Antibody recognition of a TlpA family protein disulfide reductase

The target is a TlpA family protein disulfide reductase from Neolewinella litorea, and the binder is an antibody Fv with a heavy and a light chain.

Target sequence: MVFVNFWAEWCPPCLAEMPGIDRLYRDFADDERVAFLLVNVDADFRKGREWVERRGFAFPIYHLRGPLPGELEATSLPTTYVLGPAGEVLLVHRGMADYDTREFRERLDHLADEVAGAR

Starting binder, heavy and light chains: VH: EVQLVESGAEVKKPGASVKVSCKASGYTFTRSSSHWVRQAPGQRLEWMGWILDKSDFAKYSQKFQDRVTITRDTSASTAYMELSSLRSEDTAIYYCARRERVVLWFLRRLRLERFDYWGQGTLVTVSS VL: QSALTQPASVSGSPGQSITISCTGTSSEKRLVRVVSWFQQHPGKAPKLMLYDVSKRSSGVSSRFSGSKSGNTASLTISGLQAEDEADYYCSSERRRSLWVFGGGTKLTVL

In silico complex, binder last:
Amino acid sequence: MVFVNFWAEWCPPCLAEMPGIDRLYRDFADDERVAFLLVNVDADFRKGREWVERRGFAFPIYHLRGPLPGELEATSLPTTYVLGPAGEVLLVHRGMADYDTREFRERLDHLADEVAGAR
Amino acid sequence: EVQLVESGAEVKKPGASVKVSCKASGYTFTRSSSHWVRQAPGQRLEWMGWILDKSDFAKYSQKFQDRVTITRDTSASTAYMELSSLRSEDTAIYYCARRERVVLWFLRRLRLERFDYWGQGTLVTVSS
Amino acid sequence: QSALTQPASVSGSPGQSITISCTGTSSEKRLVRVVSWFQQHPGKAPKLMLYDVSKRSSGVSSRFSGSKSGNTASLTISGLQAEDEADYYCSSERRRSLWVFGGGTKLTVL
Repeated sequence: MVFVNFWAEWCPPCLAEMPGIDRLYRDFADDERVAFLLVNVDADFRKGREWVERRGFAFPIYHLRGPLPGELEATSLPTTYVLGPAGEVLLVHRGMADYDTREFRERLDHLADEVAGAR
Repeated sequence: EVQLVESGAEVKKPGASVKVSCKASGYTFTRSSSHWVRQAPGQRLEWMGWILDKSDFAKYSQKFQDRVTITRDTSASTAYMELSSLRSEDTAIYYCARRERVVLWFLRRLRLERFDYWGQGTLVTVSS
Repeated sequence: QSALTQPASVSGSPGQSITISCTGTSSEKRLVRVVSWFQQHPGKAPKLMLYDVSKRSSGVSSRFSGSKSGNTASLTISGLQAEDEADYYCSSERRRSLWVFGGGTKLTVL
């Protein structure tokens, strides 16, 4: 299962949610059920990389280089998906959110357990 | 090829501390964490804790949380485990392990692959 | 007592198939949904054989297969060979990266 977030350094609401995403990531960083994919859409990837480094965030970032797979889109930022192992969309949220909550952690745990159980 | 090389065997007295190092070679730290697992003679594997590559964020087993400290030096691709207030039952082989997960888009399908890397183990003997 | 229970030992003859079980406790039945299997030869570090119940680690023979049913995960080794003689551990994790190991199974090849 993959938590995917599309963001840019020029996007203030993207940056506002990053501290919460980092705290969420640290709890799940080595959880075998969940991977995190923070996808930067800046034309110059160095801007996103340097911003993350200056803040000391632990999550990895990736640069968008080609067409998105499957049903994904990043026409508005931020956009967050939770994807199953076949790339199926389990959750989508457009716009800023607070993912650093007990409720969202429980939701991720539940989705990850359902994905594991369905096999 | 990634290899994890641990520091050499140690002999300690009860009440002392030991610090074991684990250096990754052939590749630098990336999007992974370093785990510490011990195995006393004839006993099962026992997880102690882990640390992230890029931060001081660590989690510990409840059994060890009062005596273990796990640290890292990301620029040196090295993790450390320090166990304090040693007792004879702490005599064990101490392994470092890394679990890497890779997300792959393959034939328009999402794949999660896992790779495990283990150090050779460090024997710590605690005796009077 | 471990949260994952394995038989202490299993034996088989060369060419046979054997199965090693890994059973969660009644309070932790979810552990068998995400099971890994490790092989450990004497004096060596554990080696990952299977993960996510049934996925083989890179370079692992197709003689090794994994499954789950109910509260039990299973490792099956077909075409048993002398080099398969080792200790085998199942492992899982409680939510959010709390790693758990079974008690281990000694496989003897007769």

Residues are numbered sequentially along each chain. Both the structures and the outcomes described here were computed, not measured, so every statement about binding is a prediction.

It seems that swapping heavy Lys54 to Asp and light Lys55 to Glu, when placed together in the starting design, was strongly unfavorable to predicted binding. Heavy Lys54, in CDR-H2, had only grazed the target's Ala58 and Phe59. Light Lys55, in CDR-L2, had sat near the target's Arg119, a like charge. On charge alone, Glu might have suited Arg119, yet the altered pair gave no reliably placed complex. The old contacts do not explain so large a loss, and the two swaps cannot be separated. The starting design remained the working design.

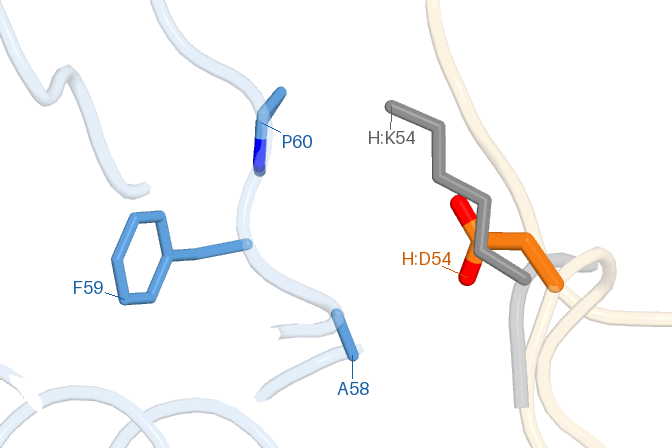
Heavy Lys54 to Asp, with the old side chain in gray, the new one in orange and the target's Ala58, Phe59 and Pro60 in blue, the variant being laid onto the earlier pose. Dashes in these pictures mark polar contacts in a single prediction; the text counts only contacts that most of the models share.

Versus the working design, the binder with heavy His35 to Asp and heavy Leu110 to His was predicted to bind far worse. His35, in CDR-H1, had hydrogen-bonded to the target's Asp30 and rested against it. Leu110, in CDR-H3, had packed on the target's Val2, Pro85 and Gly87. No trustworthy arrangement emerged for the new pair. A likely contributor is the placing of one acid, Asp35, opposite another, Asp30, though the share of each swap is unknown. Neither was kept.

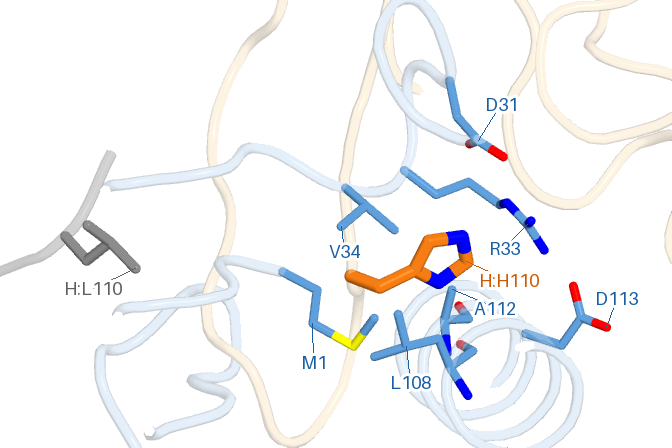
Heavy Leu110 to His, laid onto the earlier pose, with the target's Val34, Leu108, Ala112 and Asp113 among the residues drawn.

With heavy Arg99 to Glu, predicted binding came out far weaker than for the working design. Arg99, in CDR-H3, had formed a salt bridge with the target's Asp30 and a hydrogen bond to that residue's backbone. Glu reversed the charge, and the model no longer settled on a dependable complex. This was a single swap, so the loss can be assigned to it, and repulsion between Glu99 and the target's acids is the probable reason. Arg99 stayed.

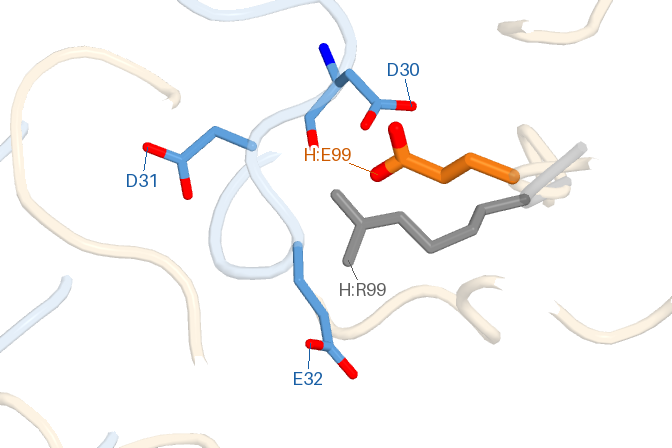
Heavy Arg99 to Glu, laid onto the earlier pose, beside the target's Asp30, Asp31 and Glu32.

Here is what heavy Phe57 to Val and light Arg30 to Glu did to this binder: together they lowered its predicted affinity by a large margin. Phe57, in CDR-H2, had packed on the target's Arg26, while light Arg30, in CDR-L1, had packed on and paired with the target's Asp113. After the swaps the complex could not be positioned with confidence. Glu30 would have set like charges against each other at Asp113, which may account for part of the loss; the smaller Val may account for some too. Both swaps were dropped.

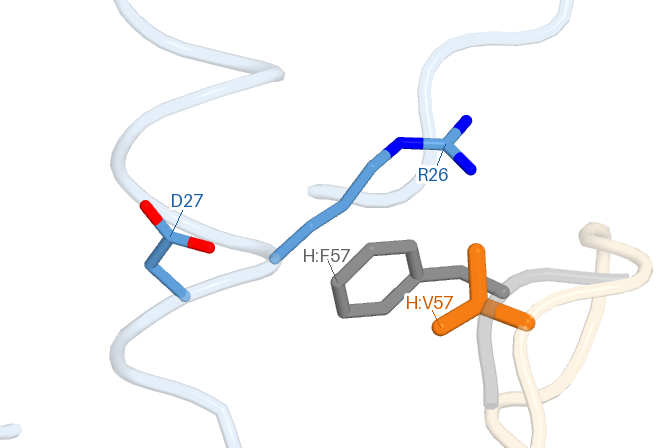
Heavy Phe57 to Val, with the target's Arg26 and Asp27.

After light Glu93 to Thr, the binder was predicted to show a gain in affinity over the working design. Glu93, in CDR-L3, had lain against the target's Asp31 and Glu32, two like charges, although it also hydrogen-bonded to the backbone of Glu32. Thr93 instead formed a hydrogen bond to Glu32. Away from the swap, heavy Leu112 lost its packing on the target's Val2. Relief of acid-on-acid repulsion is the simplest reading of the gain. Thr93 was carried forward into the working design.

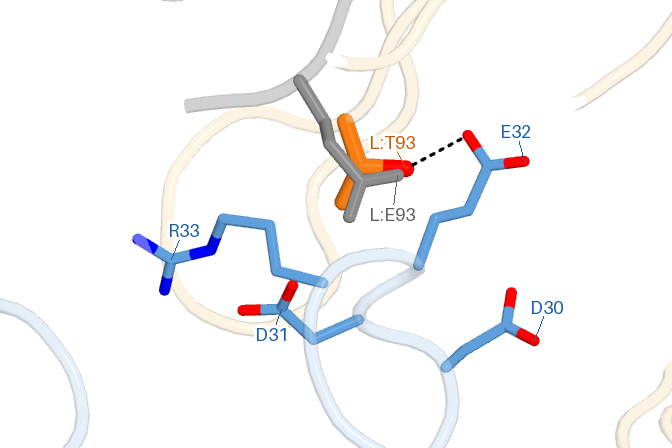
Light Glu93 to Thr, with the target's Asp30, Asp31, Glu32 and Arg33.

Here is the call for heavy Lys54 to Tyr with heavy Phe57 to Leu: predicted binding was flat. In CDR-H2, Lys54 had packed on the target's Ala58; Tyr54 hydrogen-bonded to Tyr25 and packed on Pro60. Leu57 kept the contact with Arg26 that Phe57 had made and added Ala58. Against these gains, heavy Ser33 and His35 lost their hydrogen bonds to the target's Asp30, and heavy Lys59 moved its hydrogen bond from the backbone of Asp27 to that of Arg26. New contacts and lost ones may have offset each other. The working design was left unchanged.

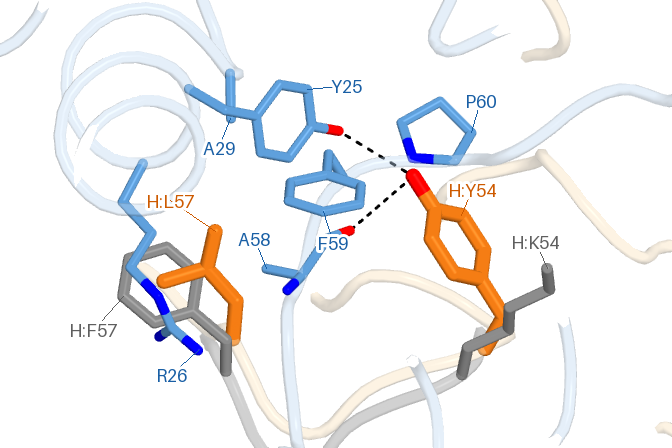
Heavy Lys54 to Tyr and Phe57 to Leu, the old binder laid onto the new pose, with the target's Tyr25, Arg26, Ala58 and Pro60 among the residues drawn.

It seems that swapping heavy Arg101 to Gly and heavy Arg109 to Lys in the working design was unfavorable to predicted binding. Both residues belong to CDR-H3. Arg101 had hydrogen-bonded through its side chain to the backbone of the target's Asp31 and Val34, whereas Gly101 has no side chain to do so and held no steady contact. Position 109 had none before or after. The loss therefore probably lies mostly with Arg101, though the swaps were not tested apart. Both arginines were retained.

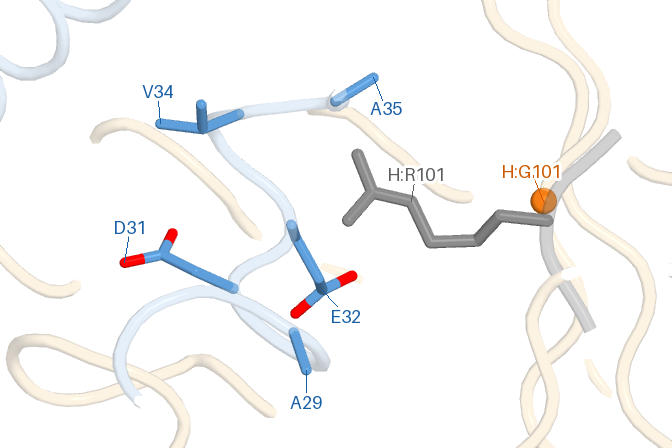
Heavy Arg101 to Gly, with the target's Asp31, Glu32, Val34 and Ala35 among the residues drawn.

Versus the working design, the binder with heavy Ser33 to Thr and heavy Val103 to Phe was predicted to bind better. Thr33, in CDR-H1, kept the hydrogen bond to the target's Asp30 that Ser33 had made. In CDR-H3, Val103 had touched only the target's Leu37; Phe103 packed on Val2, Ala35, Leu37 and Tyr62, and its backbone hydrogen-bonded to Tyr62. Some neighboring contacts from heavy Arg99, Trp105 and Leu110 were lost. The broader nonpolar contact of Phe103 plausibly helped, but the swaps came as a pair. Both entered the working design.

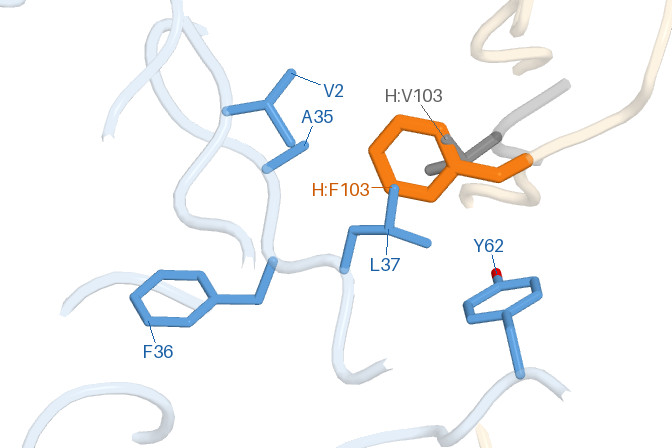
Heavy Val103 to Phe, with the target's Val2, Ala35, Phe36, Leu37 and Tyr62.

With heavy Arg99 to Leu and light Arg96 to Tyr, predicted binding came out far weaker than for the working design. Heavy Arg99 had formed salt bridges with the target's Asp30 and Glu32; Leu99 merely brushed Asp30. Light Arg96, in CDR-L3, had paired with the target's Asp27 and Asp109, despite lying near the like-charged Arg105. Tyr96 still packed on Asp27 and Phe28 but could form no salt bridge. Losing two positive charges beside an acidic surface likely mattered, in proportions that remain unknown. The arginines stayed.

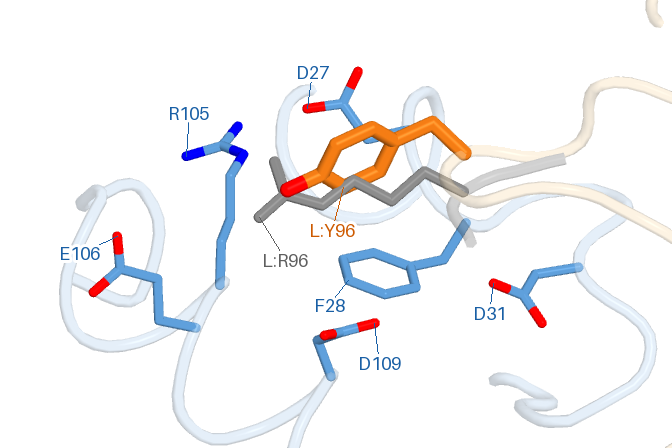
Light Arg96 to Tyr, with the target's Asp27, Phe28, Arg105 and Asp109 among the residues drawn.

Here is what heavy Trp50 to Pro did to this binder: it lowered predicted affinity. Trp50, in CDR-H2, had packed on the target's Asp30, and the smaller Pro50 scarcely reached it. Heavy Arg99 also lost its packing on Asp30. The reduced contact area is a reasonable explanation, and since the swap was made alone, the loss belongs to it. Trp50 was kept.

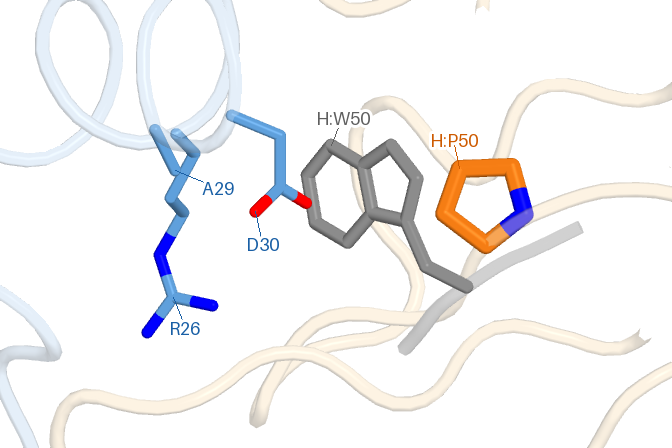
Heavy Trp50 to Pro, with the target's Arg26, Ala29 and Asp30.

After heavy Thr33 to Val, the binder was predicted to show a loss in affinity relative to the working design. Thr33 had hydrogen-bonded to the target's Asp30. Val33, close to it in size but without the hydroxyl, packed on Asp30 instead. Elsewhere contacts shifted both ways, including the loss of the backbone hydrogen bond from heavy Phe103 to Tyr62. The missing polar contact with an acid is the likeliest cause. Thr33 remained.

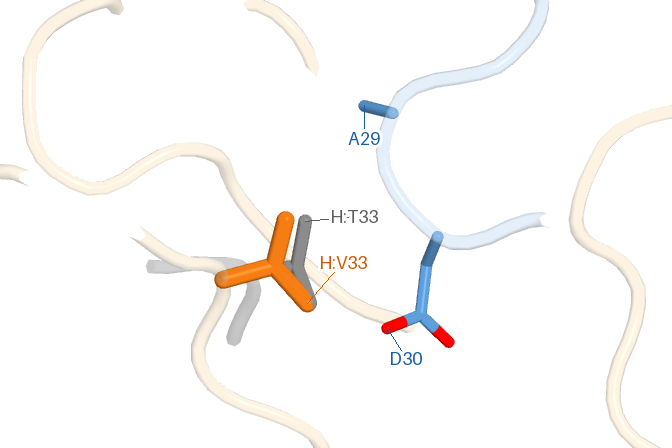
Heavy Thr33 to Val, with the target's Ala29 and Asp30.

Here is the call for heavy Lys54 to Gln with light Ser92 to Arg: predicted binding was down. Lys54 had hydrogen-bonded to the backbone of the target's Phe57, while Gln54 only skimmed Ala58. Light Ser92, in CDR-L3, had hardly met the target's Glu32, and Arg92 did no more, despite its opposite charge. Light Thr93 gained hydrogen bonds, but light Arg96 lost its packing and salt bridge with Asp27. Those lost polar contacts may explain the result, without showing which swap was responsible. Neither was adopted.

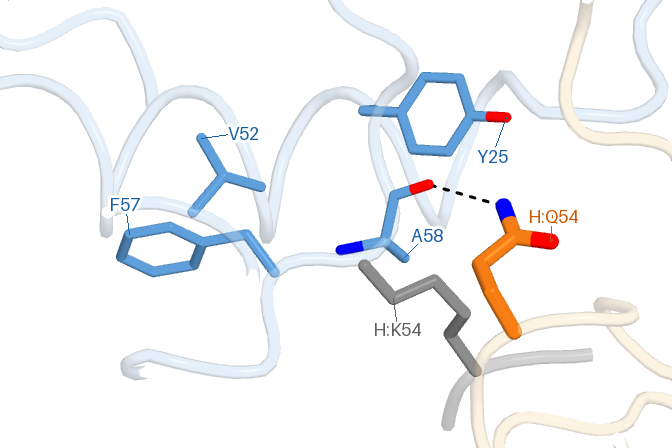
Heavy Lys54 to Gln, with the target's Tyr25, Val52, Phe57 and Ala58.

It seems that light Val34 to Asp, when placed in the working design, was unfavorable to predicted binding. Val34, in CDR-L1, had packed on the target's Glu32. Asp34 made only faint contact with Glu32, Arg33, Ala116 and Arg119. Two nearby arginines might have favored an acid, yet no salt bridge formed, and a negative charge near Glu32 probably cost something. Val34 was retained.

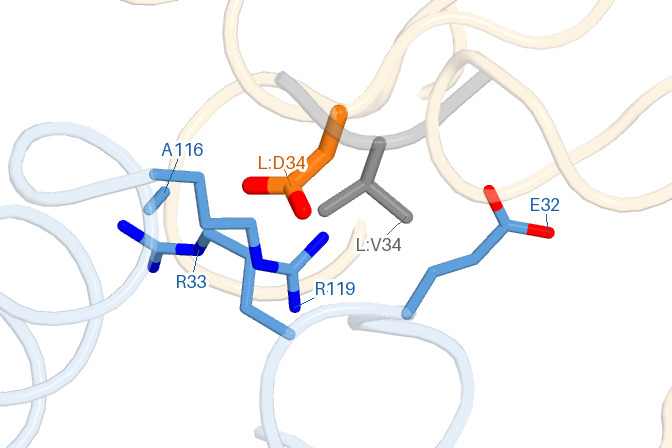
Light Val34 to Asp, with the target's Glu32, Arg33, Ala116 and Arg119.

Versus the working design, the binder with heavy Arg99 to Lys and light Trp99 to Arg was predicted to bind better. Heavy Lys99 preserved the salt bridges with the target's Asp30 and Glu32 and packed on both. Light Trp99, in CDR-L3, had held no steady contact with the target, whereas light Arg99 formed salt bridges with the same two acids. Light Ser36 and Thr93 each lost a hydrogen bond to Glu32. The added positive charge on the light chain is a plausible source of the gain, though the swaps were not separated. Both were carried forward.

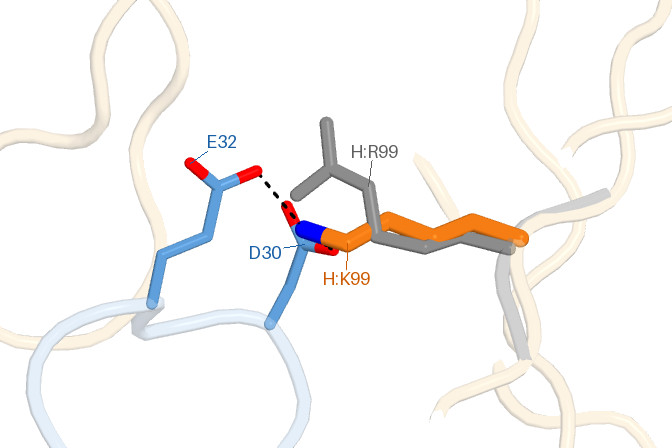
Heavy Arg99 to Lys, with the target's Asp30 and Glu32.

With heavy Phe57 to Leu, predicted binding came out weaker than for the working design. Phe57 had packed on the target's Arg26 and Asp27; Leu57 kept only Arg26. Nearby, heavy His35 lost its hydrogen bond to Asp30, heavy Leu52 its packing on Arg26, and heavy Lys59 its hydrogen bond to the backbone of Asp27. Small gains by heavy Trp105 and Leu110 did not compensate. The smaller, nonaromatic side chain probably covered this patch less well. Phe57 stayed.

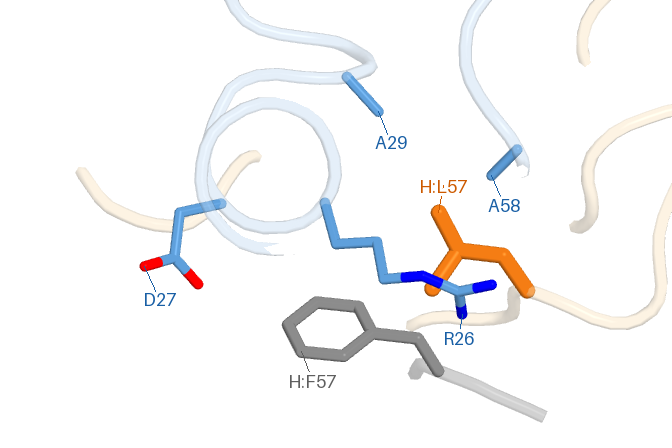
Heavy Phe57 to Leu, with the target's Arg26, Asp27, Ala29 and Ala58.

Here is what heavy Phe103 to Asn and light Arg99 to His did to this binder: together they lowered predicted affinity. Asn103 kept contact with the target's Leu37 and Tyr62, including a hydrogen bond to Tyr62, but lost Val2 and Ala35. Light His99 hydrogen-bonded to Asp30 in place of Arg99's salt bridges with Asp30 and Glu32. A polar side chain on a largely nonpolar patch is one likely cost, though the weaker light-chain contact may be another. The working design kept Phe103 and light Arg99.

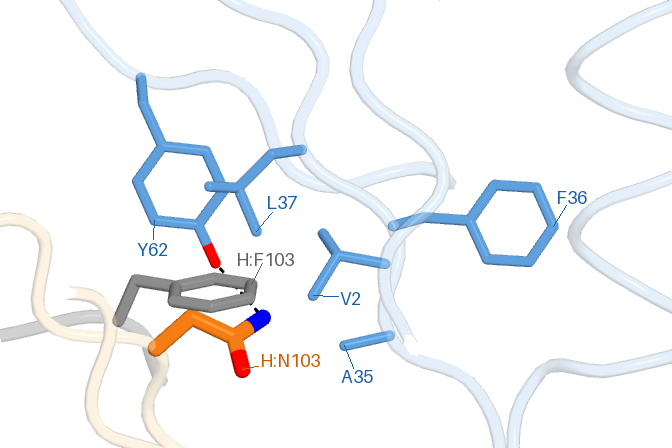
Heavy Phe103 to Asn, with the target's Val2, Ala35, Phe36, Leu37 and Tyr62.

The best design overall was therefore the one that gained heavy Lys99 and light Arg99, on top of light Thr93, heavy Thr33 and heavy Phe103. Its predicted binding was far better than that of the starting design.

Final binder, heavy and light chains: VH: EVQLVESGAEVKKPGASVKVSCKASGYTFTRSTSHWVRQAPGQRLEWMGWILDKSDFAKYSQKFQDRVTITRDTSASTAYMELSSLRSEDTAIYYCARKERVFLWFLRRLRLERFDYWGQGTLVTVSS VL: QSALTQPASVSGSPGQSITISCTGTSSEKRLVRVVSWFQQHPGKAPKLMLYDVSKRSSGVSSRFSGSKSGNTASLTISGLQAEDEADYYCSSTRRRSLRVFGGGTKLTVL

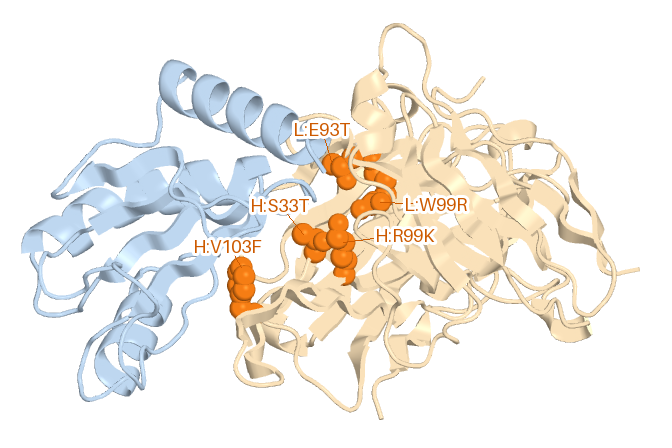
The whole final complex, with the target in pale blue, the binder in pale orange and the side chains that differ from the start shown as orange spheres.

The predictions favor a binder that brings positive charge to the target's acidic stretch from Asp27 to Glu32. Heavy position 99 should be basic: Glu alone was strongly disfavored, Leu fared badly alongside another swap, and Lys served well in a favorable pair. Light Arg99 appears to add to this, and light Arg96 and Arg30 reach the acids Asp109 and Asp113, although their replacements were tested only in pairs. Light position 93 favors the neutral Thr over Glu, and light position 34 favors Val over Asp.

Heavy position 33 wants a small side chain with a hydroxyl, since Val in place of Thr was disfavored. Heavy position 103 seems to want a large aromatic group against Val2, Ala35, Leu37 and Tyr62, with the caution that both swaps there had partners. Heavy Trp50 supplies bulk against Asp30, and heavy Arg101 appears to hold the target's backbone. Phe is the safer choice at heavy position 57: Leu alone was worse, though with Tyr54 in an earlier design it made no clear difference. Above all, the predictions advise against acids facing the target's acids, and against trimming the large side chains that cover its surface.